Researcher: One tyrosine on a target strand meets both chains of this antibody Fv. The target is the coil containing protein of Risingsunvirus risingsun, possibly just one domain of it.

Target sequence: MGEKKEFVVQGVHEYQYNGETHCEAVSDDKAKFWSVYRVDHQGLSSALCDCPTREKAEFIATRLNFVKDIREELNAMLAK

Starting design: VH: QVQLVQSGAELKKPGSSVKVSCKASGYTFTNYGMNWVKQAPGQGLEWIGRINPKNGYTHYNQDFKDKATLTVDKSTNTAYMELSSLRSEDTAVYYCARFVQIGLYDWGQGTLVTVSS VL: DIQMTQSPSTLSASVGDRVTITCKASENVSNLLSWYQQKPGKAPKLLIYGASNLYTGVPSRFSGSGSGTDFTLTISSLQPDDFATYYCGQNDFFSGTFGQGTKVEVK

Here is the predicted structure of the unmutated complex.
């Protein structure tokens, strides 16, 4: 059964082009750091935080997904 | 919502070139890479390349680096793919697709390019 | 260049069957693997992104699993709308590749 998560982790490659810094998604073996992104209706938002390992980024994303679930339950209760 | 609308079918002679357009709407054009994909008649999907609309940076499948040229026009939210020195094996449907760093979320309707002598 | 090998190439199945399609990458692609469905005359549609995340509007009978090099798409109970061709695909900053496709057809 498939699941939809709001917060996801991607490996990031940072490069310079035309005097500007740019970031793009890459596989872990090519990544210099890992970022946590929020999934919205357009796709991925800007990075929320940058981590030195996938493990640390996943730790944060898991907690954000958990907090999001709790907040949604609480908001549903308080809507009345 | 997100839409990618491609230019119409093209009938071309060998040796000529063609420029296919892909007009994007419903999202911030410069925030997501634009990919191009070839599907020859009865065949699978073949990735051509990707362009970052913010800075124009491109990556090509090695098989297409001498065939395809990707550009964007940020003022019209339009991506372009030009195919040069057309041959019969270039006959295919060509798709644009919006890259959301994990997958190709939205696809254009496809543009049939037919190359016949 | 990264190669994506799908199996099987063709699969005959009946409504209600559990369908499993595999995709093997020649290199570690982490979770940067997606699954697409295509019907004749139509553009491909995204089903699964990031190896296991269900795309918006996709029925929950579709699921994805795997990471690194070995990936699986599963349809838990095949429906008439699911007869189509399925592709795995990998894209990142440096590369993009599709599998050869798996045609799921009526038994």
């Amino acid at each position: 059964m498939g699941e939809k998560k709001e917060f996801v982790v991607q490996g990031v490659h940072e490069y310079q082009y035309n005097g500007e810094t740019h970031c793009e998604a890459v596989s872990d073996d090519k990544a210099k750091f890992w970022s946590v992104y929020r999934v919205d209706h357009q796709g991925l938002s800007s990075a929320l935080c940058d981590c030195p390992t996938r493990e640390k980024a996943e730790f944060i994303a898991t907690r954000l997904n958990f907090v999001k679930d709790i907040r949604e339950e609480l908001n549903a209760m308080l809507a009345k | 919502q997100v839409q990618l609308v491609q230019s119409g079918a093209e009938l071309k002679k060998p040796g000529s070139s063609v420029k296919v357009s892909c007009k994007a709407s419903g999202y911030t054009f410069t925030n997501y890479g634009m990919n191009w994909v070839k599907q020859a008649p009865g065949q699978g999907l073949e990735w051509i390349g990707r362009i970052n609309p913010k800075n124009g940076y491109t990556h090509y499948n090695q098989d297409f680096k001498d065939k395809a040229t990707l550009t964007v026009d940020k003022s019209t939210n339009t991506a372009y793919m030009e195919l040069s020195s057309l041959r019969s094996e270039d006959t295919a449907v060509y798709y644009c697709a919006r890259f959301v760093q994990i997958g190709l979320y939205d696809w254009g309707q496809g543009t049939l390019v037919t190359v016949s002598s | 260049d990264i190669q994506m090998t799908q199996s099987p190439s063709t699969l005959s199945a009946s409504v209600g069957d559990r369908v499993t399609i595999t995709c093997k990458a020649s290199e570690n692609v982490s979770n940067l693997l997606s699954w697409y469905q295509q019907k004749p005359g139509k553009a491909p549609k995204l089903l699964i992104y990031g190896a296991s995340n269900l795309y918006t509007g996709v029925p929950s009978r579709f699921s994805g699993s795997g990471s690194g090099t070995d990936f699986t798409l599963t349809i838990s109970s095949l429906q008439p709308d699911d007869f189509a061709t399925y592709y795995c695909g990998q894209n990142d900053f440096f590369s993009g590749t599709f599998g050869q496709g798996t045609k799921v057809e009526v038994k």

Modeller: That is Tyr15. Numbering runs sequentially along each chain; HC and LC mark the binder's heavy and light chains, and unmarked residues are the target's. Every structure and outcome here is a computed prediction, untested by experiment. Each variant is built on and compared with the incumbent, the best design so far.

Researcher: What does LC L54R do in CDR-L2?

Modeller: It is predicted to bind more weakly, so the start remains the incumbent. LC Leu54 rests against Gly2 and Glu3 and shares a backbone hydrogen bond with Glu3. Arginine trades all that for a salt bridge to Glu3, apparently poor compensation for a close fit along the target's N-terminus.

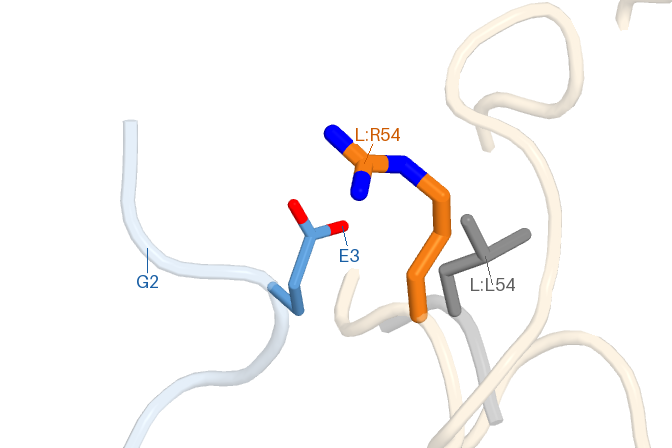
LC L54R beside Gly2 and Glu3, with the old side chain gray, the new one orange and target residues blue. These views use one predicted model apiece and draw its polar contacts as dashes; only those that persist from model to model count as bonds in the text.

Researcher: And HC Y105F, in CDR-H3?

Modeller: That swap is predicted to improve binding and gives a new incumbent. The ring keeps its contact with Gly43 and adds Val39, although HC Arg98 loses a hydrogen bond to the Gln42 backbone. Removing the hydroxyl probably suits this nonpolar patch.

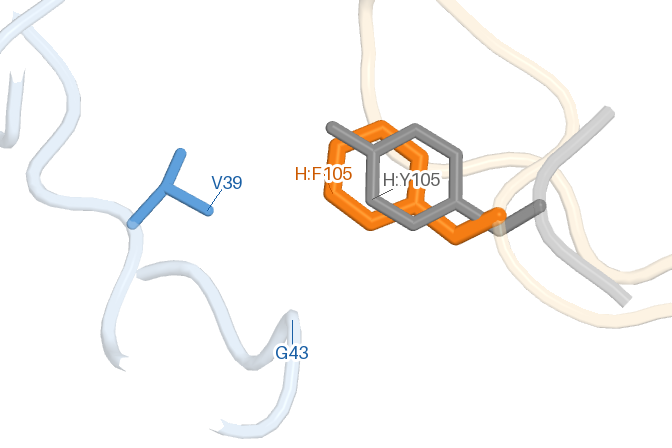
HC Y105F with Val39 and Gly43.

Researcher: How does HC N55R fare in CDR-H2?

Modeller: It is predicted to bind far more weakly and is dropped. HC Asn55 hydrogen-bonds to Tyr15 and His22. Arginine still lies against Tyr17 and His22 and gains a salt bridge to Glu20, but loses both hydrogen bonds. A short polar side chain seems better matched to these rings.

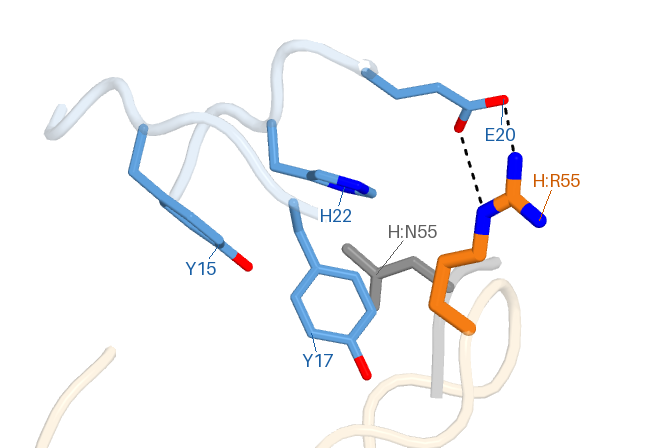
HC N55R among Tyr15, Tyr17, Glu20 and His22.

Researcher: What about HC Y32W, HC Y57F, HC F105R and LC S30G together?

Modeller: The set is predicted to impair binding severely, and no reliable pose emerges. In the incumbent, which stays, HC Tyr32 meets Leu44 and Ser45, HC Tyr57 lies against Tyr15 and Tyr17, HC Phe105 covers Val39 and Gly43, and LC Ser30 holds Asp28. With all those sites altered, no single swap can be blamed.

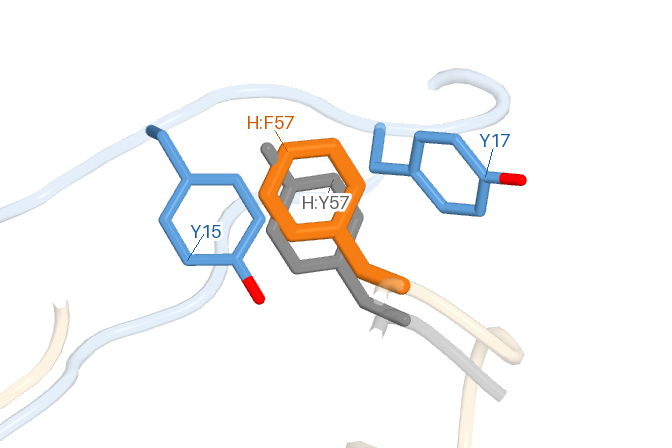
HC Y57F next to Tyr15 and Tyr17.

Researcher: Take HC G26L and HC Y32D with LC L54Q and LC F94L.

Modeller: This variant is predicted to bind more weakly and is set aside. HC position 26 only grazes the target either way, while HC Asp32 has no lasting contact. LC Gln54 keeps the backbone bond to Glu3 but loses packing with Glu3 and Lys4. LC Leu94 retains Lys30 but gives up His13 and Val26. Reduced packing is a plausible shared cause.

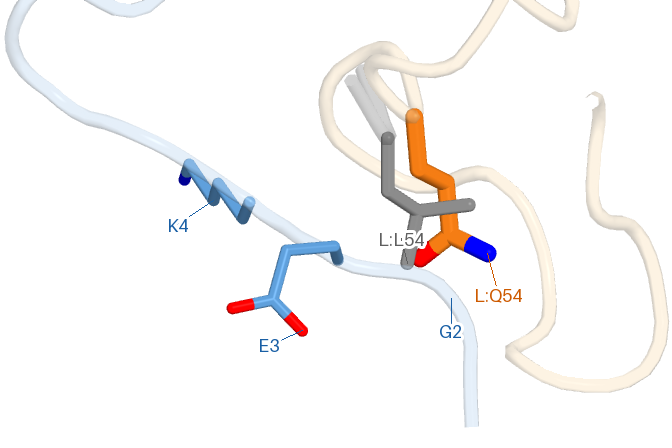
LC L54Q alongside Gly2, Glu3 and Lys4.

Researcher: What happens with HC Y32W alone, in CDR-H1?

Modeller: It is predicted to impair binding, so tyrosine stays. Tryptophan still touches Leu44 but loses the hydrogen bond to the Ser45 backbone, and several CDR-H3 contacts shift. The tyrosine hydroxyl may matter more here than a larger ring.

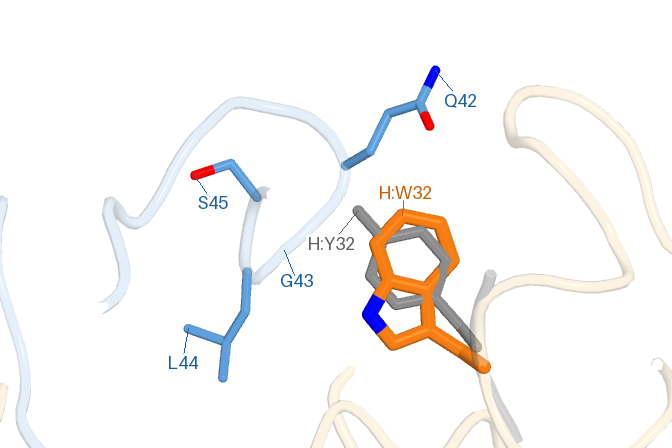
HC Y32W with Gln42, Gly43, Leu44 and Ser45.

Researcher: And HC Y32R, HC N52R and HC I102V, plus LC S30D?

Modeller: The combination is predicted to bind much more weakly, without a trustworthy pose, and is discarded. Besides replacing HC Tyr32, it changes HC Asn52, which hydrogen-bonds to Tyr15 and Glu24, and HC Ile102, which touches Val8 and Gln10. LC Asp30 could be repelled by Asp28, but nothing isolates that effect.

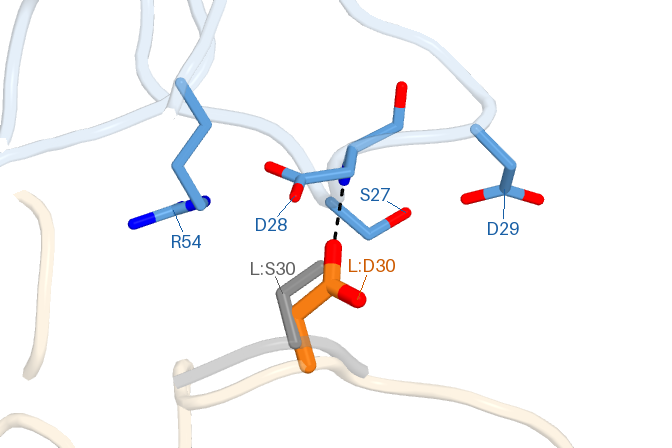
LC S30D near Ser27, Asp28, Asp29 and Arg54.

Researcher: What does HC V100M do in CDR-H3?

Modeller: Predicted binding is about the same, and the incumbent stands. HC Val100 only brushes Gly43 and Ser45, whereas methionine settles against Val39 and Ser45. Meanwhile HC Phe105 loses Val39, so gains and losses may cancel.

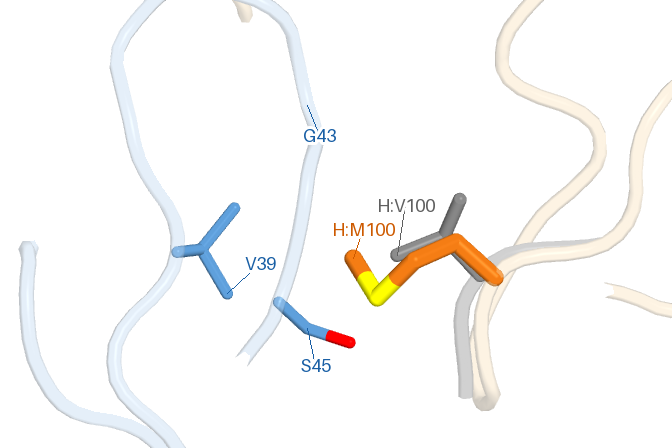
HC V100M with Val39, Gly43 and Ser45.

Researcher: How about HC R50K, HC Q101G and HC I102G, with LC F93Y?

Modeller: This variant is predicted to bind more tightly, and all four swaps carry forward. LC Tyr93 keeps the phenylalanine's contacts with His13, Tyr15, Glu24 and Ala25 and adds a hydrogen bond to Tyr15. HC Gly101 keeps the backbone bond to Gln10 but loses Tyr37 and Ser45. HC Gly102 gives up Val8 and hardly reaches Gln10, and HC Lys50 loses a marginal contact with Glu24. The added bond or a more flexible CDR-H3 could help, but the credit belongs to the set.

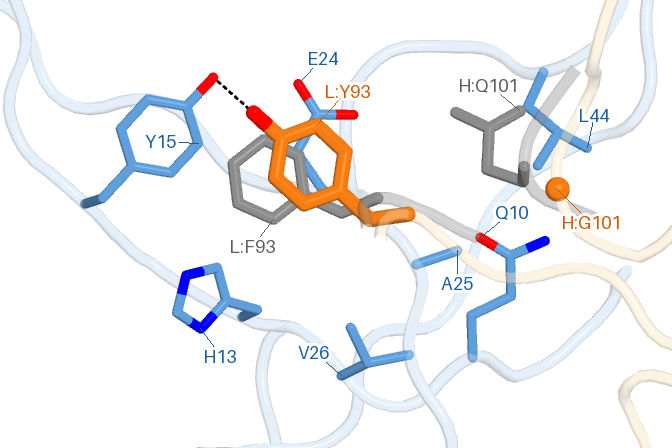
LC F93Y and HC Q101G with Gln10, His13, Tyr15, Glu24, Ala25, Val26 and Leu44.

Researcher: What comes of HC V100H?

Modeller: Histidine is predicted to impair binding and is not kept. Like valine in this incumbent, it touches Gly43 and Leu44, and it adds a hydrogen bond to the Leu44 backbone. However, HC Tyr32 loses its hold on both residues, and HC Gly101 its bond to Gln10. A rigid ring may disturb neighbours more than flexible methionine does.

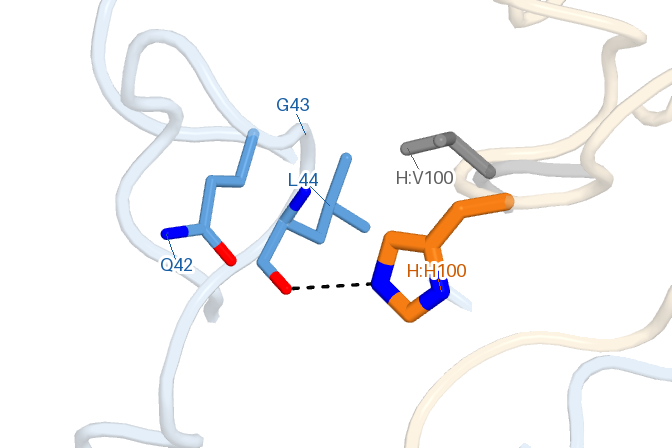
HC V100H beside Gln42, Gly43 and Leu44.

Researcher: And LC N53H, in CDR-L2?

Modeller: It is predicted to bind more weakly, so asparagine remains. Histidine keeps contact with Lys5 and adds Val8, but the hydrogen bond to the Lys5 backbone goes, as does LC Leu54's contact with Lys4. The ring possibly fits less well along this stretch.

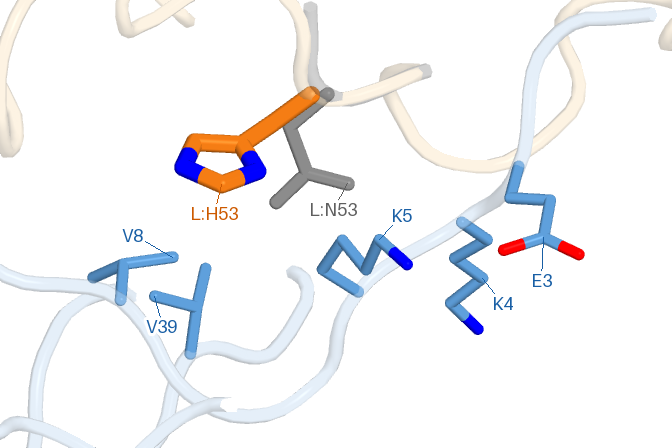
LC N53H with Glu3, Lys4, Lys5, Val8 and Val39.

Researcher: What about LC Y55Q, in the same loop?

Modeller: Predicted binding is essentially unchanged, and the incumbent holds. Neither side chain engages the target consistently. LC Asn53 loses its bond to Lys5 here too, which suggests that this loss alone does not explain the histidine result.

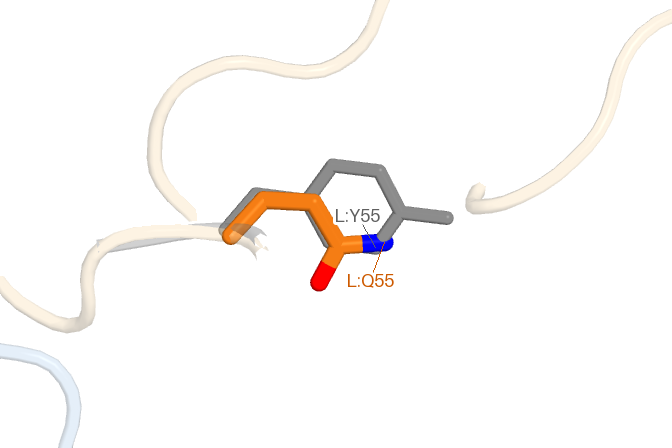
LC Y55Q, with no target residue near enough to draw.

Researcher: Consider HC Y27S with LC V29S, LC L54H and LC S95G.

Modeller: Together they are predicted to impair binding greatly, leaving the pose uncertain, and none is kept. In the incumbent, HC Tyr27 leans on Gln42 and LC Leu54 lines Gly2 through Lys4. LC Val29 only skims Ser27, and LC Ser95 makes no regular contact, though either might support its loop. Their effects cannot be separated.

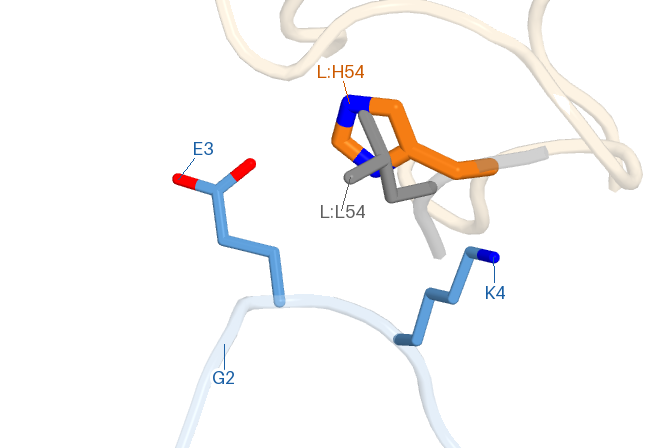
LC L54H near Gly2, Glu3 and Lys4.

Researcher: What does LC L54P do?

Modeller: Proline is predicted to bind far more weakly, so leucine stays. Contacts with Gly2 and Glu3 survive, but Lys4 and the backbone bond to Glu3 are lost. Proline has no backbone NH to donate and restricts the loop's shape, which probably spoils the pairing.

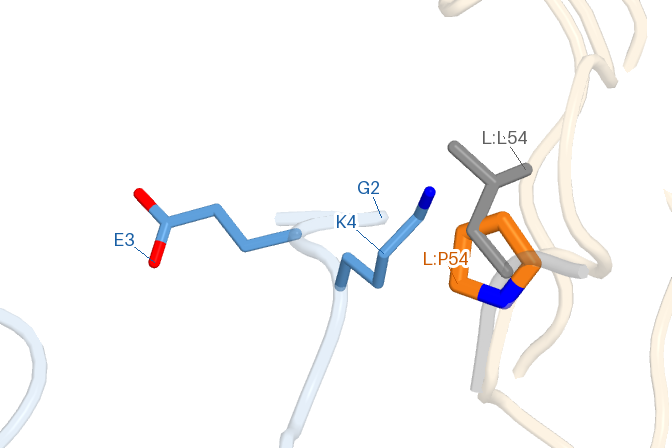
LC L54P against Gly2, Glu3 and Lys4.

Researcher: And HC T28N, in CDR-H1?

Modeller: It makes little difference to predicted binding and is not adopted. HC Thr28 hydrogen-bonds to Gln42 through its backbone, while asparagine only just reaches that residue. The bond appears dispensable.

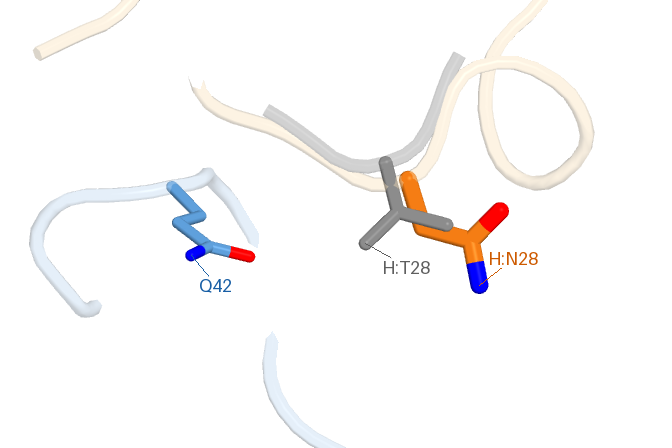
HC T28N next to Gln42.

Researcher: How does HC F99G fare with LC S30N, LC L54R and LC Y93F?

Modeller: The variant is predicted to bind much more weakly and has no dependable pose, so the incumbent continues. It removes the HC Phe99 ring from Ala25, replaces LC Ser30 beside Asp28, and deletes LC Tyr93's hydroxyl near Tyr15. LC L54R is unfavorable alone in the starting design, but its share here is unknown.

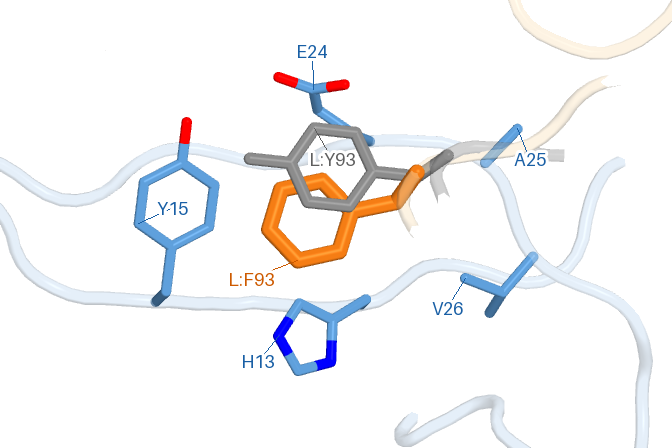
LC Y93F with His13, Tyr15, Glu24, Ala25 and Val26.

Researcher: What about HC V100A?

Modeller: Alanine is predicted to improve binding, and this variant becomes the incumbent. Valine's packing with Gly43 and Leu44 gives way to a hydrogen bond between the HC Ala100 and Leu44 backbones. HC Phe105 gains contact with Gly43, while HC Gly101 loses its bond to Gln10. A small side chain may let the backbones approach, although methionine's neutral result shows that size is not everything.

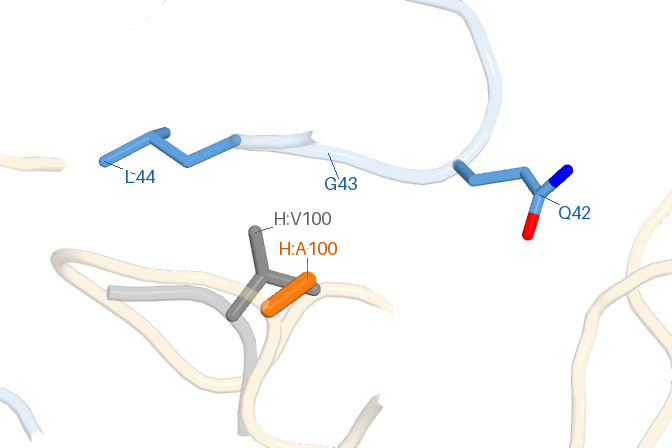
HC V100A beside Gln42, Gly43 and Leu44.

Researcher: And LC S30H, in CDR-L1?

Modeller: It is predicted to impair binding sharply and is rejected. LC Ser30 nestles against Ser27 and Asp28, hydrogen-bonding to both the backbone and side chain of Asp28. Histidine may be too bulky for that fit, but with no credible pose this remains an inference.

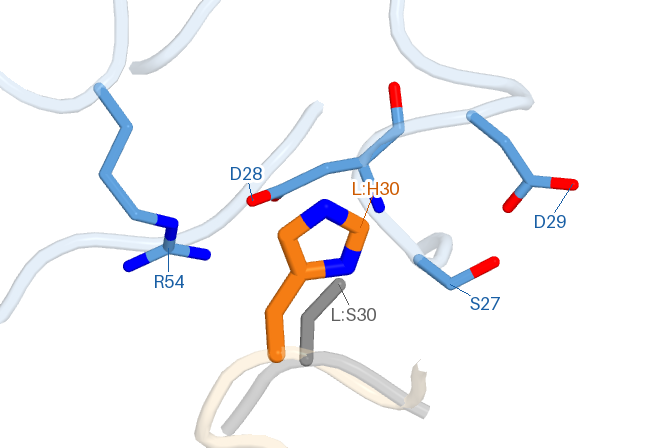
LC S30H laid onto the earlier design's pose, near Ser27, Asp28, Asp29 and Arg54.

Researcher: Which design is best overall?

Modeller: The one carrying HC R50K, HC V100A, HC Q101G, HC I102G, HC Y105F and LC F93Y. It is predicted to bind far more tightly than the start, with a confidently modelled interface.

Final design: VH: QVQLVQSGAELKKPGSSVKVSCKASGYTFTNYGMNWVKQAPGQGLEWIGKINPKNGYTHYNQDFKDKATLTVDKSTNTAYMELSSLRSEDTAVYYCARFAGGGLFDWGQGTLVTVSS VL: DIQMTQSPSTLSASVGDRVTITCKASENVSNLLSWYQQKPGKAPKLLIYGASNLYTGVPSRFSGSGSGTDFTLTISSLQPDDFATYYCGQNDYFSGTFGQGTKVEVK

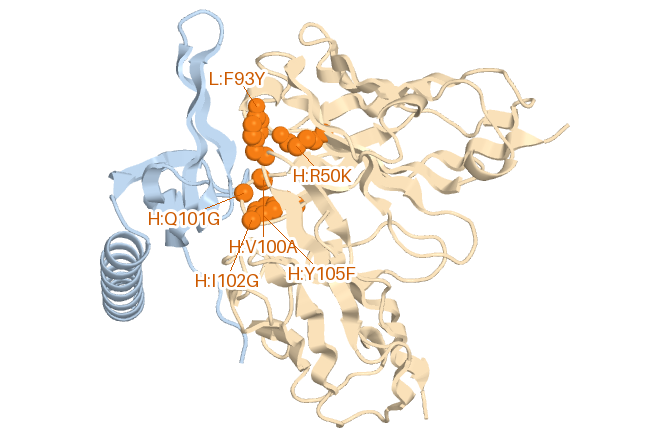
The whole final complex, with the target pale blue, the binder pale orange and side chains that differ from the start as orange spheres.

Researcher: So what does this target want from a binder?

Modeller: The predictions favor aromatic packing and short polar side chains around His13, Tyr15, Tyr17, His22 and Glu24. HC Asn52 and HC Asn55 supply hydrogen bonds, while HC Tyr57, LC Tyr93 and LC Phe94 supply rings. LC Tyr93's hydrogen bond to Tyr15 is absent from the final model, so its packing and backbone bond to Ala25 look more dependable.

At the loop from Gln42 to Leu44, they favor HC Tyr32, nonpolar HC Phe105 and small HC Ala100, with the two CDR-H3 glycines supported only as part of a set. Asp28 suits the compact hydroxyl side chain of LC Ser30, and the N-terminus suits LC Leu54, which offers both packing and backbone pairing.

They disfavor trading close contacts for an arginine salt bridge at HC position 55 or LC position 54, and proline at the latter. Also best avoided are tryptophan at HC position 32 and histidine at HC position 100 or LC positions 30 and 53.